An exposed tyrosine, set on a helix beside a sheet of hydrophobic and polar side chains, distinguishes this site on a cystatin domain-containing protein from the hookworm Ancylostoma ceylanicum. The binder is a nanobody. All structures and effects on binding described here are computed predictions, not laboratory measurements.

Target sequence: MKTLVVILALCGLAYATNCPNLSEITKEDIDNVNTVALVTVSHAKGNVYKLNYAKYFDVTKTPPPTEYEHSRTLTIECGNKLEDFDYILGCKTETIDCKFARRYDKLTPEEKKLLKIEQ

Starting nanobody: QVQLVESGGGSVQAGGSLRLSCAASGKISDSVAMGWFRQAPGKEREGVAALIIEVGVTYYADSVKGRFTVSLDNAKNTVYLQMNSLKPEDTALYYCAASRSFRSIYRGVGEDTYWGQGTQVTVSA

This is the structural model for those sequences.
């Protein structure tokens, strides 16, 4: 068991492609992630981005954290590019396996309902 | 096309209070964030306070935390800056800003940012 765990860790580069979809968020997208957050994005180098976390949304099965790292790094492994704007970021595993990244300023009314933004 | 008009500036003695207003006209519904910047003579413009309109997140520079409060009146498309316990160091030209990007207001000089003309605040000892 421990040998298998070590082997899986060493093969982590082939394990998952961190390639968030940039399209409109669906209910299914939210159901497939553990965290949904509002982040600001700054391009660092190549396919690496610095993220500043502004808020977690309480829209998944996992309760939002009460304390969290506000600064993280995201590496995108598929040629998709983020702009220096605000995004709604959804991840199965925070910054390692992210499923969607949607520009905040392009959210539709339906997307805002899914995110519980409007009262 | 957003136009921003600041008001409420003036002269006050240290320890006093002022309330700045920023009335927005035009299509403010495309903006996700509004905030306040200030620039003292011979210094770089610095962020003072910001808010994300629809999600209630606010941000304050360390130098003003606990003394300044930013708020929004959606019905009037007006953002306010309540400034309490004013110090001579708060003397500056204060600008209102609006942006499609909170990032532009939060930590940086904005692409896609609309600026007001500024209102002078002078705090005497």
């Amino acid at each position: 068991m421990k040998t298998l765990v070590v082997i899986l860790a060493l093969c982590g580069l082939a394990y998952a492609t961190n390639c968030p979809n940039l399209s409109e968020i669906t209910k299914e997208d939210i159901d497939n992630v553990n965290t949904v957050a509002l982040v600001t994005v700054s391009h660092a180098k190549g396919n690496v981005y610095k993220l500043n976390y502004a808020k977690y949304f309480d829209v998944t099965k996992t309760p939002p954290p009460t304390e969290y790292e506000h600064s993280r790094t995201l590496t995108i492994e598929c040629g998709n590019k983020l702009e220096d704007f605000d995004y709604i970021l959804g991840c199965k595993t925070e910054t390692i396996d992210c499923k969607f990244a949607r520009r905040y300023d392009k959210l539709t009314p339906e997307e805002k309902k899914l995110l519980k933004i409007e009262q | 096309q957003v136009q921003l008009v600041e008001s409420g500036g003036g002269s006050v003695q240290a320890g006093g209070s002022l309330r700045l207003s920023c009335a927005a006209s035009g299509k403010i519904s495309d903006s996700v964030a509004m905030g306040w910047f200030r620039q003292a003579p011979g210094k770089e413009r610095e962020g003072v306070a910001a808010l994300i309109i629809e999600v209630g997140v606010t941000y304050y520079a360390d130098s003003v935390k606990g003394r300044f409060t930013v708020s929004l009146d959606n019905a009037k498309n007006t953002v306010y800056l309540q400034m309490n316990s004013l110090k001579p160091e708060d003397t500056a030209l204060y600008y209102c800003a609006a942006s499609r990007s909170f990032r532009s207001i939060y930590r940086g000089v904005g692409e896609d940012t609309y600026w007001g003309q500024g209102t002078q605040v002078t705090v005497s000892a």

Numbering is sequential along each chain rather than by an antibody scheme. At the start, that tyrosine, target Tyr104, meets binder Val32 of CDR1 and Val55 of CDR2. Nearby, binder Glu54 forms a salt bridge with target Lys112, while CDR3 lies against target Thr40 and the stretch from Asp84 to Asp86.

## Round 1: Positions 55 and 102

With Val55Leu and Phe102Tyr, the modelled interface deteriorates. Binder Val55 had nestled among target Phe57, Tyr104 and Ile117, and binder Phe102 had rested on target Thr40. The variant cannot be placed reliably, so its contacts offer no explanation, and the starting design remains the running best.

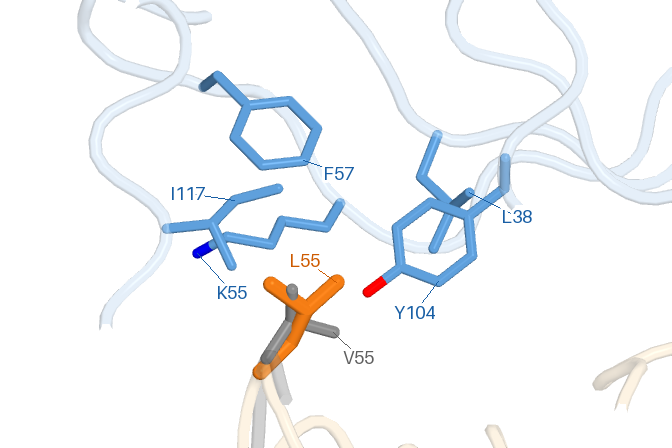
Val55Leu near target Phe57, Tyr104 and Ile117, with the old side chain gray, the new one orange and target residues blue. Dashes in these pictures mark polar contacts in a single prediction; a bond that most other predictions lack is treated as absent in the text.

## Round 2: Positions 57 and 100

Val57Ile and Arg100Tyr make the modelled interface deteriorate sharply. Binder Val57 had leaned on target Lys55, whereas Arg100 in CDR3 had no steady partner. No dependable pose emerges, and the effects of added bulk and lost charge cannot be separated.

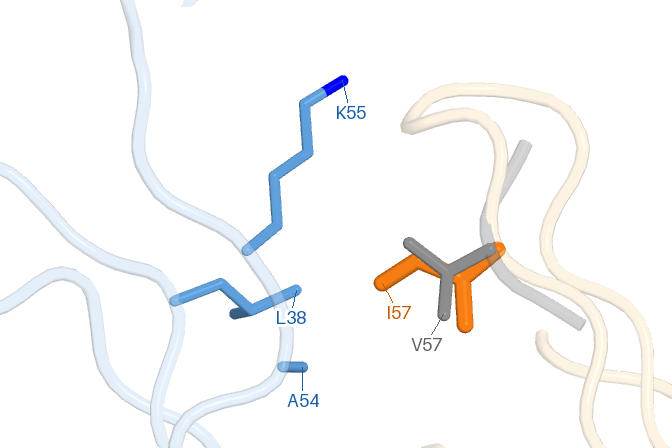
Val57Ile beside target Leu38, Ala54 and Lys55.

## Round 3: Positions 32 and 101

Val32Glu and Ser101Ala leave the modelled interface essentially unchanged, and neither is kept. Alanine touches target Phe85 as serine did, suggesting that the hydroxyl is dispensable. Glutamate gives up valine's contact with target Tyr104, perhaps offset as binder Glu54 reaches that ring and binder Tyr59 meets target Ala54.

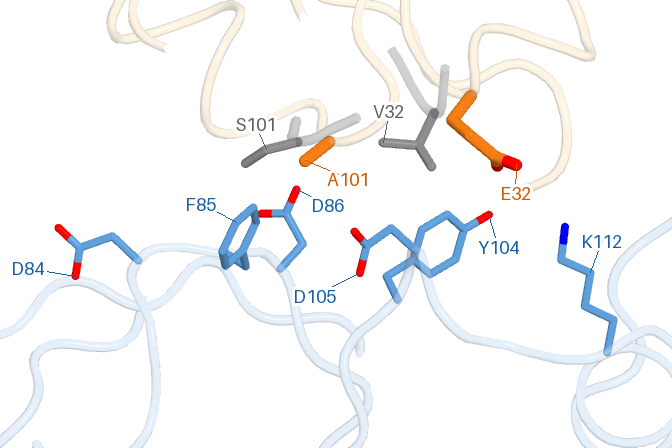
Ser101Ala and Val32Glu with target Phe85, Asp86 and Tyr104.

## Round 4: Positions 54 and 55

Under Glu54Asp and Val55Tyr, the modelled interface deteriorates greatly. The binder has no trustworthy placement. Aspartate may be too short to keep the salt bridge to target Lys112, or tyrosine too large for valine's space between target Phe57, Tyr104 and Ile117.

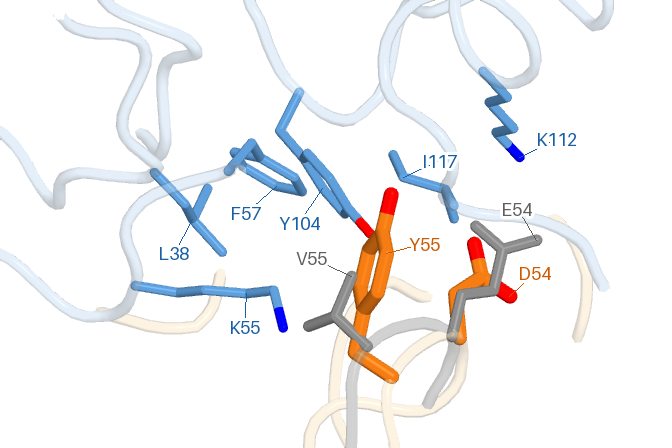
Val55Tyr and Glu54Asp laid onto the earlier pose, near target Phe57, Tyr104, Lys112 and Ile117.

## Round 5: Position 55

With Val55Leu alone, the modelled interface improves, and this design becomes the running best. Leucine keeps valine's partners, target Phe57, Tyr104 and Ile117, and its longer reach probably fills this hydrophobic patch better. Elsewhere, binder Ile52 meets target Tyr104, and binder Arg100 gains a salt bridge to target Asp105, although it also approaches the like charge of target Arg103.

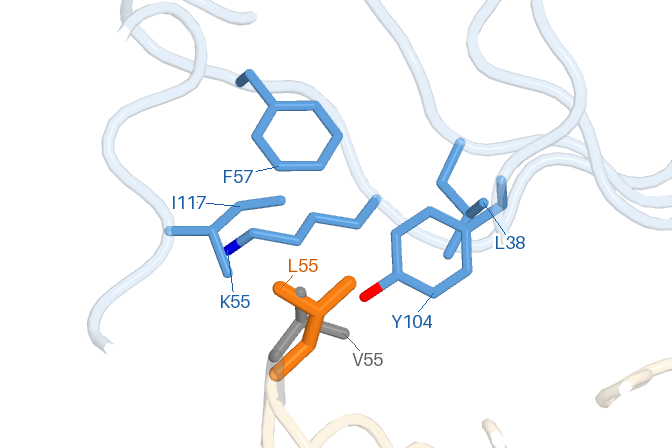
Val55Leu among target Leu38, Lys55, Phe57, Tyr104 and Ile117.

## Round 6: Positions 107 and 110

Arg107Leu and Gly110Glu come next, and the modelled interface improves, so both are carried forward. The contacts do not show why. Binder residue 107 trades a glancing touch on target Asn52 for one on Ser42, and residue 110 has no steady partner before or after. Binder Ile52 and Glu54 even lose packing against target Tyr104 and Lys112, respectively.

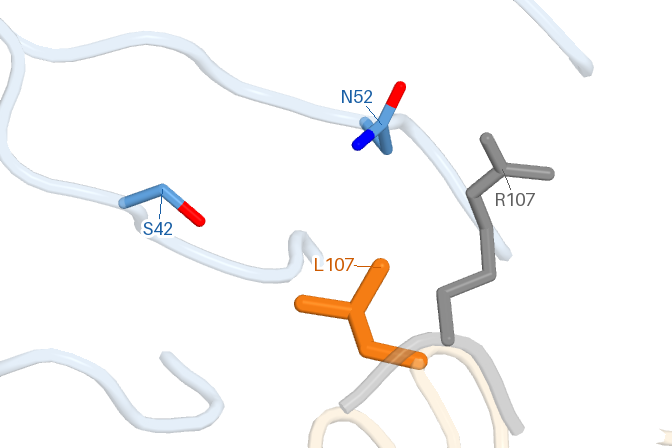
Arg107Leu near target Ser42 and Asn52.

## Round 7: Positions 52 and 100

After Ile52Leu and Arg100Lys, the modelled interface holds level and the running best stands. Leucine settles against target Tyr104, which isoleucine only grazed. Lysine touches target Asp105 without arginine's salt bridge or its contact with target Phe85, but also avoids target Arg103. A little neighbouring CDR3 packing is lost, and gains and losses may cancel.

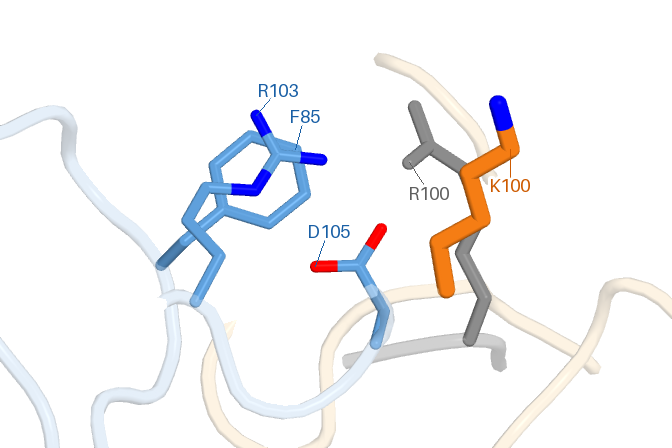
Arg100Lys with target Phe85, Arg103 and Asp105.

## Round 8: Positions 59 and 102

Tyr59Gly and Phe102Leu bring a large deterioration in the modelled interface. Glycine loses both the tyrosine's packing against target Ala54 and its hydrogen bond to that residue's backbone. Binder Leu102 retains the contact with target Thr40 and the backbone hydrogen bond to Asp86. This points toward the missing tyrosine, though neither mutation is tested alone.

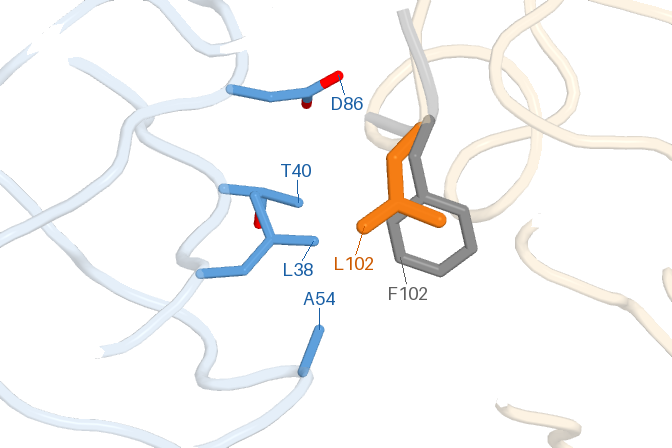
Phe102Leu near target Leu38, Thr40, Ala54 and Asp86.

## Round 9: Position 103

Arg103Gly causes the modelled interface to deteriorate. The binder's arginine had formed a salt bridge with target Asp84, hydrogen-bonded to Ser42 and the Val41 backbone, and lain against Thr40 and Phe85. Glycine keeps only the backbone hydrogen bond to target Asp86. This polar corner appears to suit a long, positive side chain with several hydrogen-bond donors.

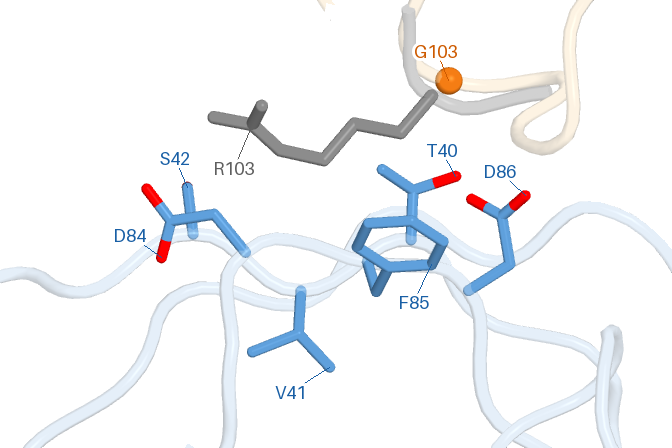
Arg103Gly with target Thr40, Val41, Ser42, Asp84, Phe85 and Asp86.

## Round 10: Positions 101 and 106

When Ser101Leu is paired with Tyr106Lys, the modelled interface deteriorates severely. The contacts change too little to explain it. Leucine still meets target Phe85, and lysine brushes target Asn52 as tyrosine did, adding a faint touch on Tyr53.

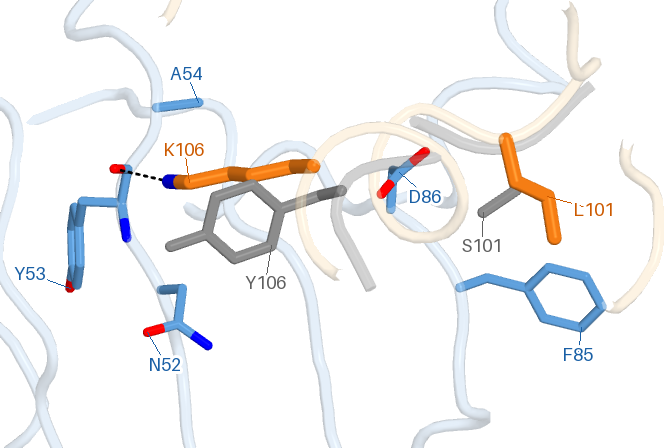
Ser101Leu and Tyr106Lys near target Asn52, Tyr53 and Phe85.

## Round 11: Positions 32 and 102

With Val32Phe and Phe102Leu, the modelled interface deteriorates. Phenylalanine loses valine's contact with target Tyr104, and leucine leaves target Thr40 while keeping the backbone bond to Asp86. Binder Ser31, Ile52 and Glu54 pick up contacts with target Tyr104, apparently without making up the loss.

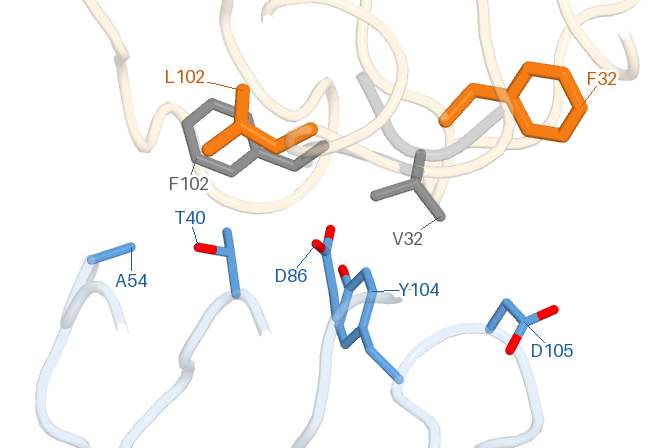
Phe102Leu and Val32Phe with target Thr40, Asp86 and Tyr104.

## Round 12: Positions 55 and 59

Leu55Arg and Tyr59Asn make the modelled interface deteriorate steeply, leaving no reliable pose. Binder Leu55 had sat among target Lys55, Phe57, Tyr104 and Ile117, where a positive charge is probably unwelcome. Asparagine may also be too short to reach target Ala54 as tyrosine did.

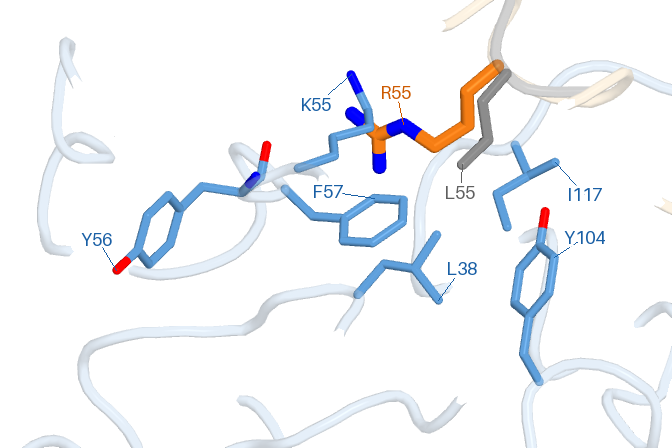
Leu55Arg laid onto the earlier pose, among target Lys55, Phe57, Tyr104 and Ile117.

## Round 13: Positions 106 and 107

Following Tyr106Phe and Leu107Ile, the modelled interface deteriorates greatly. Phenylalanine contacts target Asn52 more fully than tyrosine did, and the faint touch of residue 107 moves from target Ser42 to Asn52. Despite other gained contacts, binder Arg100 loses its salt bridge to target Asp105, which is at most a partial explanation.

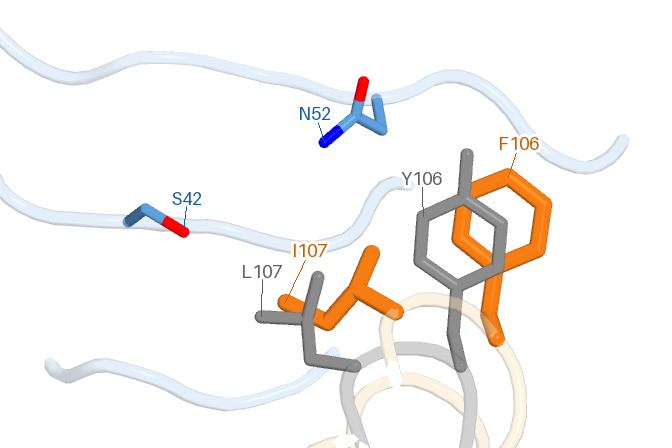
Tyr106Phe and Leu107Ile beside target Ser42 and Asn52.

## Round 14: Positions 55 and 107

Leu55Gly and Leu107Val produce a severe deterioration in the modelled interface, and the binder's position becomes uncertain. Glycine removes the side chain that filled the target's hydrophobic patch. That seems the likelier cause, since binder Leu107 only skimmed target Ser42, but valine may contribute.

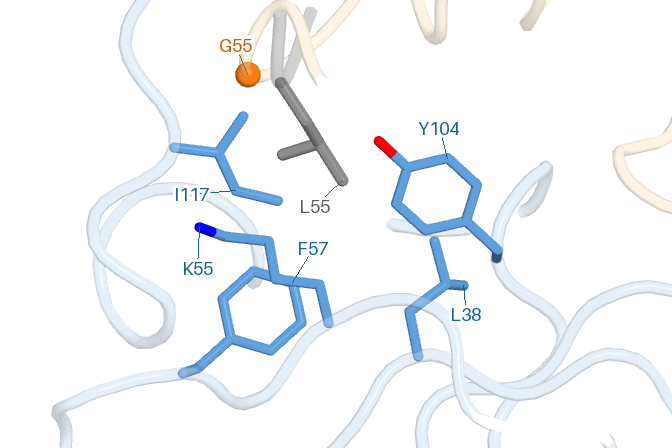
Leu55Gly laid onto the earlier pose, near target Phe57, Tyr104 and Ile117.

## Round 15: Position 54

With the single mutation Glu54Ser, the modelled interface deteriorates sharply, and no convincing pose remains. Glutamate had paired with target Lys112 and rested against target Ile117. Serine has neither its charge nor its reach, and the aspartate of round 4 is consistent with length mattering too.

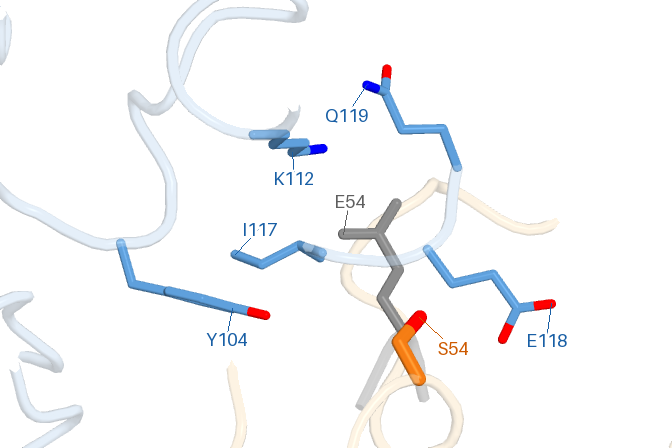
Glu54Ser near target Tyr104, Lys112 and Ile117.

## Round 16: Position 106

Tyr106Arg leaves the modelled interface about the same and is not adopted. Arginine lies against target Asn52, which tyrosine only brushed, while binder Ile52 and Val57 gain contacts with target Tyr104 and Ala54, respectively. Extra contacts need not strengthen predicted binding.

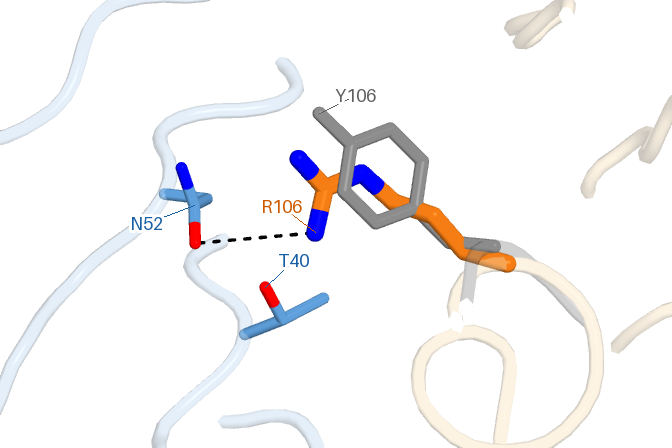
Tyr106Arg with target Thr40 and Asn52.

## Round 17: Positions 102 and 106

When Phe102Tyr joins Tyr106His, the modelled interface improves, giving a new running best. Binder Tyr102 keeps the contact with target Thr40 and the backbone bond to Asp86, and now reaches Ala54. Histidine sits more closely against target Asn52, and binder Glu54 regains packing against target Lys112. Neither mutation can be credited alone. Phe102Tyr accompanied a deterioration in round 1, so its effect probably depends on the surrounding loop.

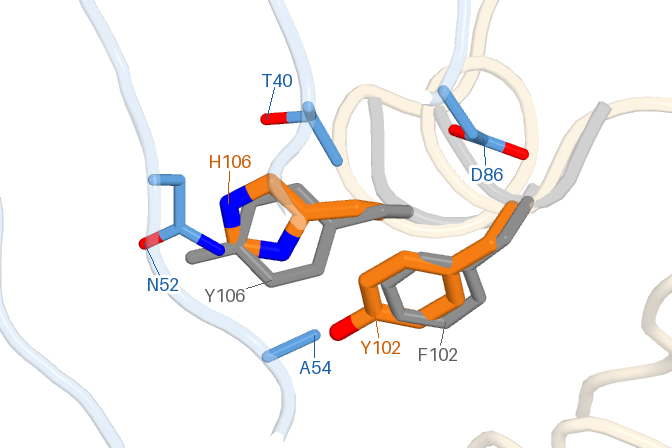
Phe102Tyr and Tyr106His with target Thr40, Asn52, Ala54 and Asp86.

## Round 18: Positions 100 and 102

Under Arg100Asn and Tyr102Thr, the modelled interface deteriorates. Asparagine loses the salt bridge to target Asp105, and threonine leaves target Thr40 and Ala54 to lie against Asp86 and Tyr104. The pose shifts, and binder Arg103 loses its hydrogen bonds to target Val41 and Ser42, suggesting that its neighbours help hold it in place.

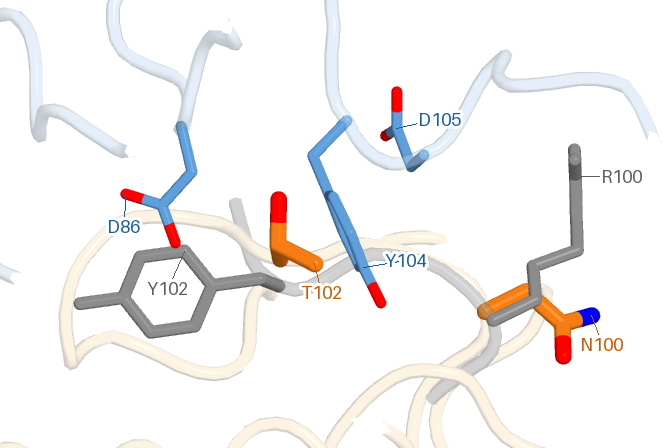
Tyr102Thr and Arg100Asn near target Asp86, Tyr104 and Asp105, with the old binder laid onto the new pose.

## What the predictions favor

The best design overall comes from round 17 and carries Val55Leu, Phe102Tyr, Tyr106His, Arg107Leu and Gly110Glu. Its modelled interface improves greatly on the starting one, although the prediction is only moderately confident.

Final nanobody: QVQLVESGGGSVQAGGSLRLSCAASGKISDSVAMGWFRQAPGKEREGVAALIIELGVTYYADSVKGRFTVSLDNAKNTVYLQMNSLKPEDTALYYCAASRSYRSIHLGVEEDTYWGQGTQVTVSA

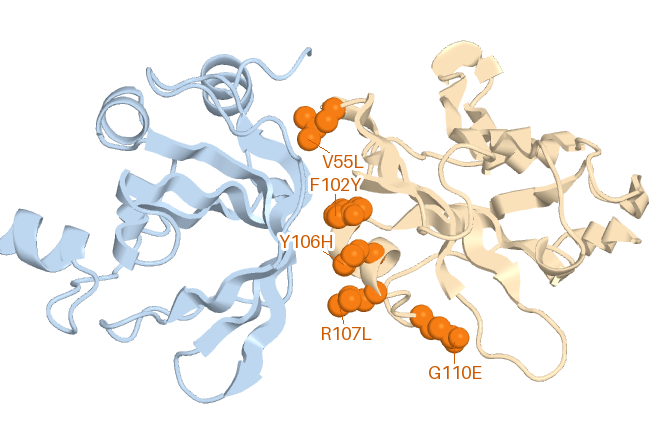
The final complex, with the target pale blue, the binder pale orange and side chains that differ from the start as orange spheres.

In CDR2, the predictions favor a medium-sized aliphatic residue at 55, with leucine the best of those tried against target Phe57, Tyr104 and Ile117. They also favor a long acidic side chain at 54 to reach target Lys112. Paired mutations give weaker support for tyrosine at 59, bonded to the backbone of target Ala54.

In CDR3, they favor arginine at 103 for target Asp84, Ser42 and the Val41 backbone. Less certainly, they favor an aromatic ring at 102 over target Thr40, a small residue at 101 beside target Phe85, and a positive charge at 100 near target Asp105. Position 106 accepts tyrosine, arginine or histidine, while the gain that accompanies Leu107 and Glu110 remains unexplained.

The clearest changes to avoid are trimming binder Glu54 or Arg103. Designs with glycine, arginine or tyrosine at 55, a smaller residue at 59, a non-aromatic one at 102, or lysine or phenylalanine at 106 are also predicted to fare worse, though each carries a second mutation that may share the blame.